# Antibody mutations against a DUF2283 domain-containing protein

The target is an archaeal DUF2283 domain-containing protein: MARQIKKIDYDAGNDIFFISDGEKVKASLDIGDFILDVSHKNLICGIEIMDASENLGVSKEVLGSIQNMKMSITYKTNHVYVLLVIAFKKEGKEVNIPIPLTIDLGHKEPKKEVLVYN

Starting antibody, numbered sequentially along each chain: VH: EVQLVESGGGLVQPGRSLRLSCTASGFTSNYYITSWVRQAPGKGLEWVAEIKKTINSYHTEYAESVKGRFTISRDDSKSIVYLQMNSLRTEDTALYYCTRIDFYPVESSDPDGYRRDVWGKGTTVTVSS VL: DIQMTQSPSSVSASVGDRVTITCRASQSVDDDLNWYQQKPGKAPKLLIYAADNLQSGVPSRFSGSGSGTDFTLTISSLQPEDFASYFCQQTLGDTSTFGGGTKVEME

Predicted structure:
Amino acid sequence: MARQIKKIDYDAGNDIFFISDGEKVKASLDIGDFILDVSHKNLICGIEIMDASENLGVSKEVLGSIQNMKMSITYKTNHVYVLLVIAFKKEGKEVNIPIPLTIDLGHKEPKKEVLVYN
Amino acid sequence: EVQLVESGGGLVQPGRSLRLSCTASGFTSNYYITSWVRQAPGKGLEWVAEIKKTINSYHTEYAESVKGRFTISRDDSKSIVYLQMNSLRTEDTALYYCTRIDFYPVESSDPDGYRRDVWGKGTTVTVSS
Amino acid sequence: DIQMTQSPSSVSASVGDRVTITCRASQSVDDDLNWYQQKPGKAPKLLIYAADNLQSGVPSRFSGSGSGTDFTLTISSLQPEDFASYFCQQTLGDTSTFGGGTKVEME
Repeated sequence: MARQIKKIDYDAGNDIFFISDGEKVKASLDIGDFILDVSHKNLICGIEIMDASENLGVSKEVLGSIQNMKMSITYKTNHVYVLLVIAFKKEGKEVNIPIPLTIDLGHKEPKKEVLVYN
Repeated sequence: EVQLVESGGGLVQPGRSLRLSCTASGFTSNYYITSWVRQAPGKGLEWVAEIKKTINSYHTEYAESVKGRFTISRDDSKSIVYLQMNSLRTEDTALYYCTRIDFYPVESSDPDGYRRDVWGKGTTVTVSS
Repeated sequence: DIQMTQSPSSVSASVGDRVTITCRASQSVDDDLNWYQQKPGKAPKLLIYAADNLQSGVPSRFSGSGSGTDFTLTISSLQPEDFASYFCQQTLGDTSTFGGGTKVEME
């Protein structure tokens, strides 16, 4: 069952993209251009992406105009797989861009979560 | 236009080695998952190995039956994924498929339309004395 | 390792029949389960991903349901081209595993 993304934010001046499910952050993990916020439940509750247009492969205009988003997070024992699907309008049509991310992050047991932003 | 082509299969004696190749064409993403799946004659499907790109490197996983003997690797400059098979056994006899989960941008509102599952035709490995 | 138990191993059916195939996982795989169709001499074809999502180009008579440990593939009205083998696959664990397969054959 999907959980809600509570906030997305794009800082165009610094090219920083932020996603949060609103949970209180226990710890933050710095993995290069990515900062992962972890909740007290030991689950990813936020993602901050520096150089976001470059790292996500989309324009700053797209990042500032996101209509919808779906994020699935699959936790495995030695890595995490994230599929981020961004929806935005281009020339009157909705475009969906899938962005798979694999992150070297250990987890105790396999689990899958789906988060959405409308 | 997307395609996966396996090669490198053949007849080998137990204890020997083979290297399979999976050549990809027509794909646009570098963050895909490629797997090897095998099927012994008259039997079901068996997942063998996978490779996916991480932020800094690659992540690999292996079925217990092949761990330590098989190595999956990837050469992005050639668009090839390899399966190095060492210490082959008769129970490794199978048709070996490479398969890929590919994601691509779409202009319509169908979120299921941005994903495709691609299989090659397979390459046969026979391990016999 | 997560084991997948698929049943039945075979089913005899006629065109127009409703066919139901089940898979049970040895532990929860959430919704990270695929269904494939395979005809003799051909590569498997993905029908359903993430338990209940119909792959593009697959007829709507195919549907998937379930989550956690128990999953079902349903063919609402069997067509002549649906006589084939079907496999489930879990992809949540570090390793992936397929069910043993179900052969759907003409009665």

All structures and binding effects here are computed, with nothing measured in an assay.

## Mutant 1

Q: What's the binding outcome of VL Asp32→Gly + VL Leu92→Glu?

A: A large predicted reduction, so the start remains the working design. VL Asp32 normally rests against target Lys112, and VL Leu92 against target Pro110 and Lys111. The mutant has no reliable placement; glycine may loosen its loop, and glutamate may replace leucine's nonpolar surface poorly.

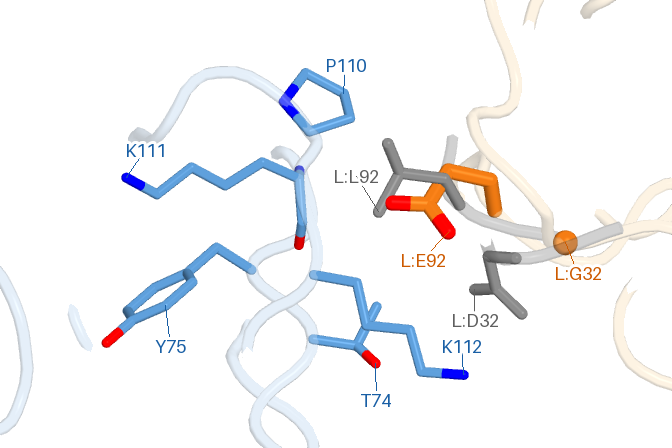
VL Asp32→Gly + VL Leu92→Glu, with old side chains gray, new ones orange, and target residues, including Pro110, Lys111 and Lys112, blue. In every panel, a dashed line is a polar contact in that particular model; some don't hold up in repeat predictions, and the text doesn't count them.

## Mutant 2

Q: Would VH Lys52→Ile disrupt binding to the target?

A: No, predicted binding looks undisturbed, though the mutation is not kept. Isoleucine preserves packing with target His79 and Thr102 and removes a positive charge near target Lys76. That relief may offset the lost hydrogen bonds, from VH Lys52 to target His79 and from VH Glu61 to target Asn78.

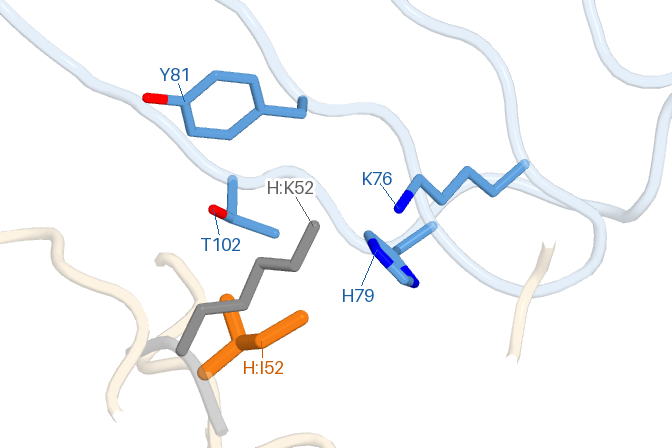
VH Lys52→Ile beside target Lys76, His79 and Thr102.

## Mutant 3

Q: VH Asp110→Thr + VL Asp31→Trp: good idea or bad idea for binding?

A: Bad idea; predicted binding drops sharply. VH Asp110 has no lasting target contact, whereas VL Asp31 forms a salt bridge with target Lys112. Losing that bridge is a plausible cause, but the mutant yields no dependable structure to inspect.

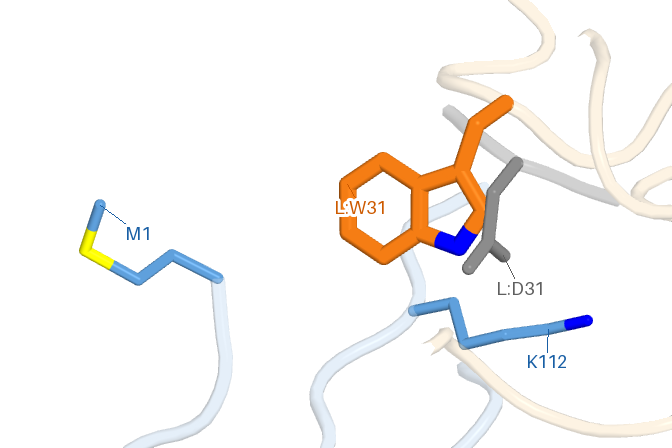
VL Asp31→Trp with target Met1 and Lys112.

## Mutant 4

Q: What does VH Val106→Pro do to binding?

A: It brings a steep computed reduction. VH Val106, in CDR-H3, hydrogen-bonds backbone to backbone with Asn96 on a target strand. Proline lacks an amide hydrogen and restricts backbone shape, so it probably spoils this pairing, although the mutant's bound position is uncertain.

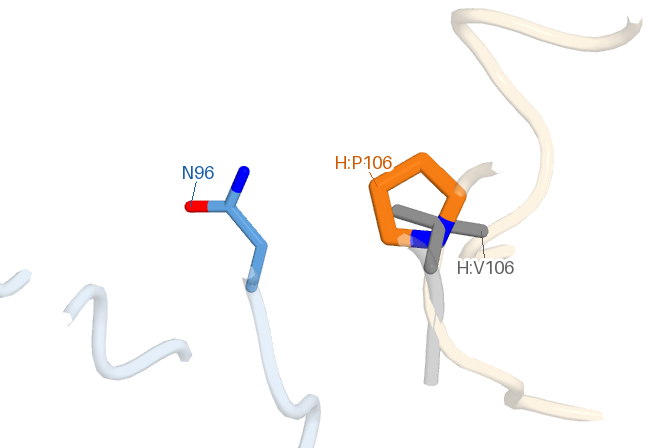
VH Val106→Pro next to target Asn96.

## Mutant 5

Q: Would VL Thr91→Gln + VL Asp94→Tyr disrupt binding?

A: Yes, modelled binding is severely disrupted. These CDR-L3 residues hold a target loop: VL Thr91 makes a backbone hydrogen bond to target Lys76, while VL Asp94 bonds to target Thr77's backbone and side chain. No convincing complex emerges, perhaps because the larger replacements crowd that loop.

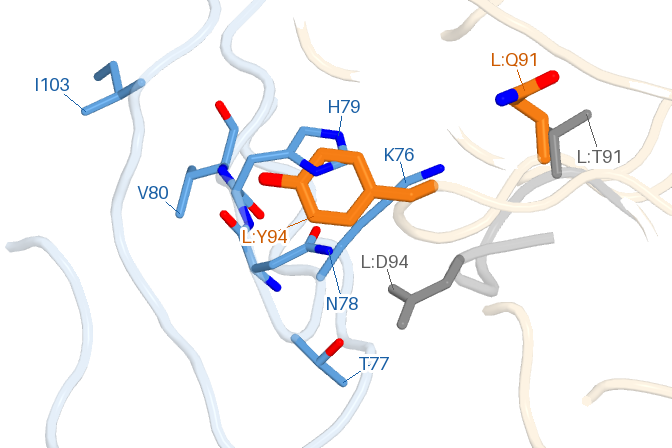
VL Thr91→Gln + VL Asp94→Tyr, overlaid on the earlier design's pose, near target Lys76, Thr77 and Asn78.

## Mutant 6

Q: Is VL Asp32→Glu a good or bad idea for binding?

A: Good idea; predicted affinity rises, and this becomes the working design. Aspartate only packs against target Lys112, while glutamate adds a salt bridge, probably because its extra methylene brings the charge within reach. Neighbouring VL Asp31 also gains packing against that lysine.

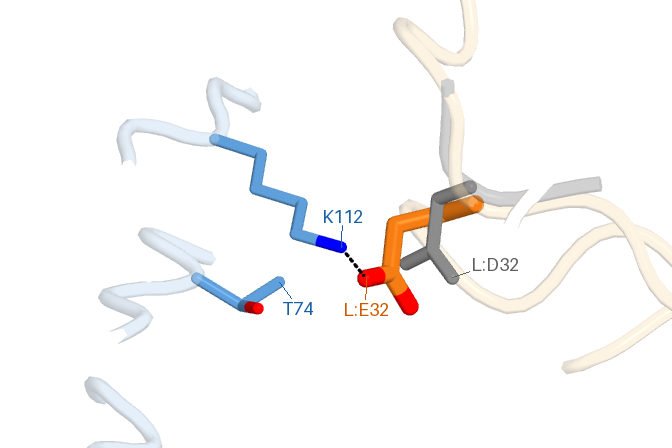
VL Asp32→Glu with target Thr74 and Lys112.

## Mutant 7

Q: What's the outcome of VH Lys52→Gln + VL Asp30→Tyr?

A: A predicted improvement, and both mutations join the working design. VH Gln52 avoids the like charge near target Lys76 and hydrogen-bonds to target Thr102 as well as His79. VL Tyr30 gives up aspartate's bond to the target Lys112 backbone but lies against both Lys111 and Lys112, whose long hydrocarbon stems may suit a ring. Either mutation could supply the gain.

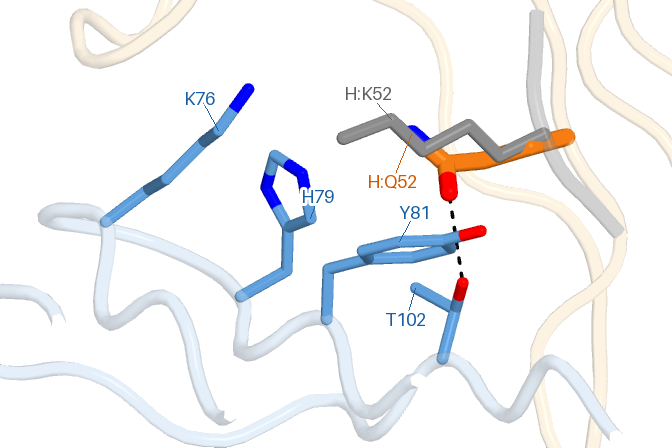
VH Lys52→Gln among target Lys76, His79, Tyr81 and Thr102.

## Mutant 8

Q: Does VL Asp31→Tyr + VL Asp94→Pro disrupt binding?

A: Yes, binding is predicted to suffer greatly. Tyrosine cannot reproduce VL Asp31's salt bridge with target Lys112, and proline has no polar side chain to replace VL Asp94's bonding to target Thr77. Either loss could matter, but the mutant cannot be placed with confidence.

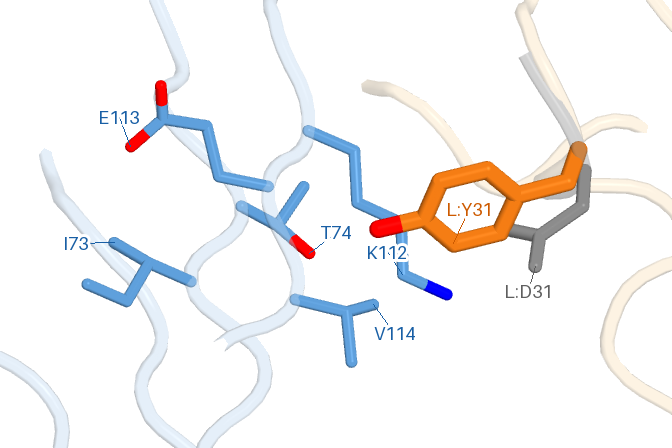
VL Asp31→Tyr, overlaid on the earlier design's pose, near target Lys112, Glu113 and Val114.

## Mutant 9

Q: VH Gln52→Phe + VL Tyr30→Glu: good idea or bad?

A: Bad idea; expected binding drops. VH Phe52 touches target His79 and Thr102 without glutamine's hydrogen bonds, and VH Glu61 loses its bond to target Asn78. VL Glu30 still meets target Lys111 but trades packing against Lys112 for a bond to its backbone. Neither mutation can be blamed alone.

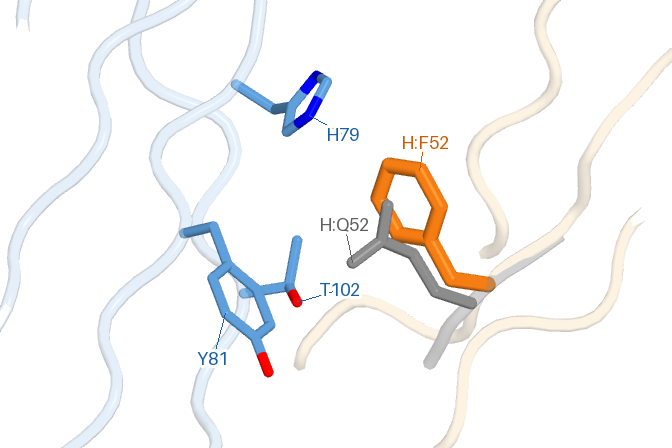
VH Gln52→Phe beside target His79, Tyr81 and Thr102.

## Mutant 10

Q: How does binding fare with VH Pro105→Tyr?

A: A large reduction is predicted. Proline only grazes target Asn96, Ile97 and Pro98. Tyrosine reaches target Val95, but VH Ser108 loses its backbone pairing and packing with target Glu94. Proline's value probably lies in shaping CDR-H3 to follow the strand.

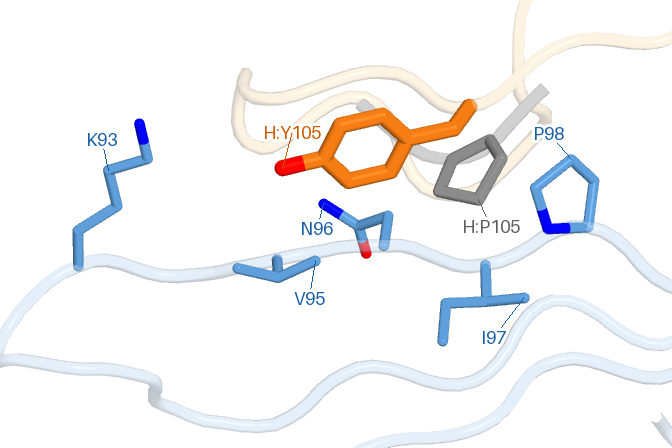
VH Pro105→Tyr along target Val95, Asn96, Ile97 and Pro98.

## Mutant 11

Q: Would VH Gln52→Tyr + VL Glu32→Ile disrupt binding?

A: Yes, computed binding is far weaker, and the antibody shifts position. VL Ile32 abandons the salt bridge with target Lys112 and meets target Leu43 and Tyr75. VH Tyr52 still bonds to target His79 but leaves Thr102 for Lys76 and Tyr81. VH Thr54 loses target Asp104, and VH Ile55 its backbone pairing with target Thr102. A new salt bridge from VH Glu50 to target Lys76 apparently cannot compensate.

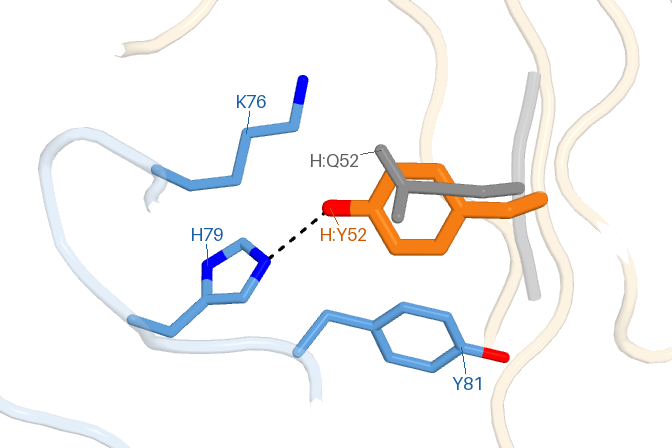
VH Gln52→Tyr, with the old binder overlaid on the new pose, near target Lys76, His79 and Tyr81.

## Mutant 12

Q: Good or bad for binding: VL Tyr30→Glu + VL Leu92→Tyr?

A: Bad; modelled binding falls. VL Tyr92 keeps leucine's packing with target Pro110 and Lys111 and adds bonds to their backbones. However, packing is lost between VL position 30 and target Lys111, VL Asp31 and target Lys112, and VH Ile55 and target Ile103. Mutant 9 shares VL Glu30, which suggests, without proving, that the ring serves better there.

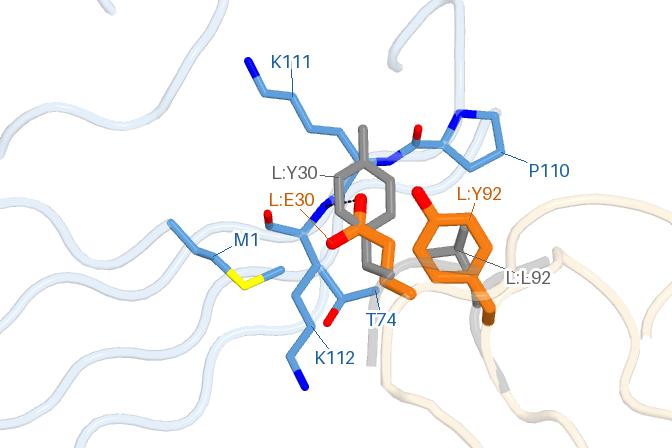
VL Tyr30→Glu + VL Leu92→Tyr around target Pro110, Lys111 and Lys112.

## Mutant 13

Q: What's the binding outcome of VH Gln52→Lys + VH Tyr58→Val?

A: A predicted improvement, and the working design takes both. VH Lys52 keeps the bond to target His79, leaves Thr102, and presses against His79 and Tyr81 despite nearby target Lys76. Neither residue at VH position 58 steadily touches the target. VH Thr54 shifts its packing from target Thr102 and Asp104 to Tyr81, Pro100 and Leu101, so CDR-H2 may settle differently. The contacts do not reveal which mutation is responsible.

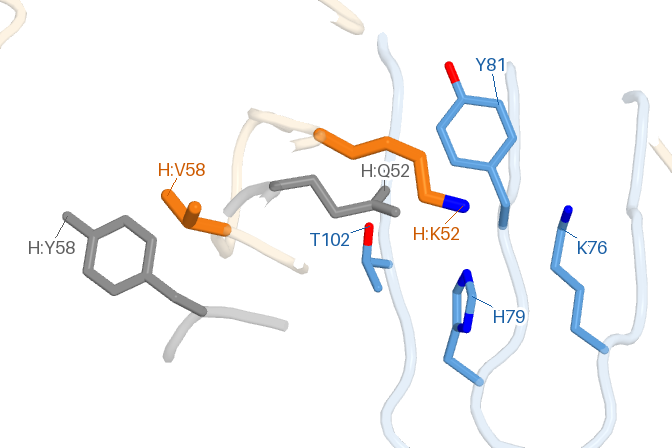
VH Gln52→Lys + VH Tyr58→Val with target Lys76, His79, Tyr81 and Thr102.

## Mutant 14

Q: Would VH Lys52→Met + VH His59→Asn disrupt binding?

A: Yes, predicted binding weakens. Both original residues hydrogen-bond to and lean on target His79; VH Met52 retains only target Tyr81, and VH Asn59 merely brushes the surface. Bonds from VH Glu61 to target Asn78 and VL Thr91 to target Lys76 also vanish, suggesting a looser hold on this loop.

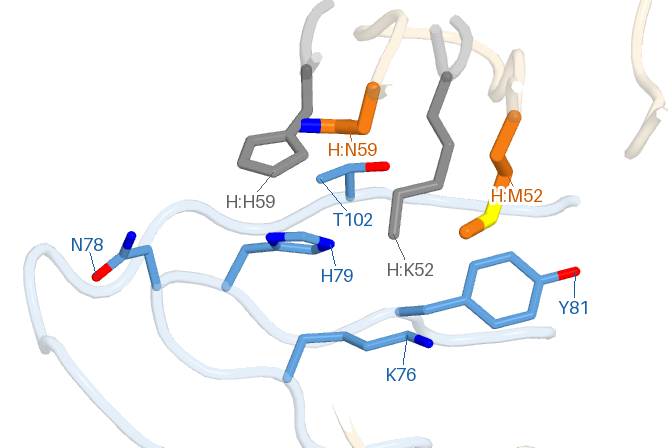
VH Lys52→Met + VH His59→Asn near target Lys76, Asn78, His79 and Tyr81.

## What this target wants

The best design is mutant 13, with far better predicted binding than the start. It carries VH Tyr58→Val + VL Asp30→Tyr + VL Asp32→Glu, with VH position 52 back at lysine.

Final sequence: VH: EVQLVESGGGLVQPGRSLRLSCTASGFTSNYYITSWVRQAPGKGLEWVAEIKKTINSVHTEYAESVKGRFTISRDDSKSIVYLQMNSLRTEDTALYYCTRIDFYPVESSDPDGYRRDVWGKGTTVTVSS VL: DIQMTQSPSSVSASVGDRVTITCRASQSVYDELNWYQQKPGKAPKLLIYAADNLQSGVPSRFSGSGSGTDFTLTISSLQPEDFASYFCQQTLGDTSTFGGGTKVEME

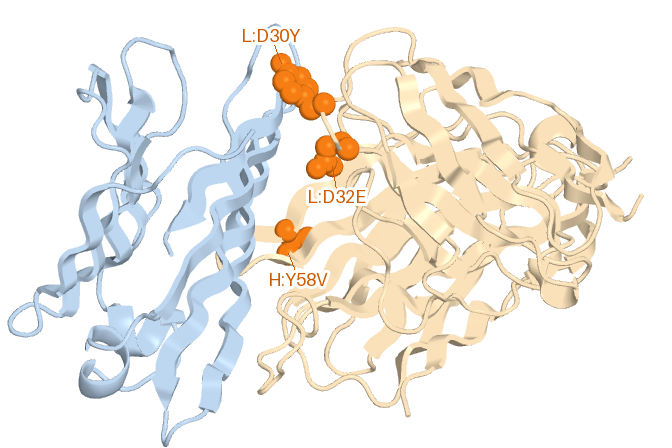
The whole final complex, with the target pale blue, the binder pale orange and side chains differing from the start as orange spheres.

The predictions favor acidic VL Asp31 and Glu32 around target Lys112, with aromatic VL Tyr30 and nonpolar VL Leu92 covering target Pro110 to Lys112. The target loop from Lys76 to His79 suits hydrogen-bonding partners: VL Thr91, Gly93 and Asp94, and VH Lys52, His59 and Glu61. VH position 52 also tolerates isoleucine or glutamine in the settings tried.

Along the target's strands, the predictions favor hydrophobic packing from VH Tyr31, Ile33, Ile55, Phe103 and Tyr114, though these go unmutated, together with proline at VH 105 and a backbone free to pair at VH 106. They disfavor tyrosine at VH 105 and proline at VH 106 and, judging from paired mutations only, removing the acids at VL 31, 32 or 94.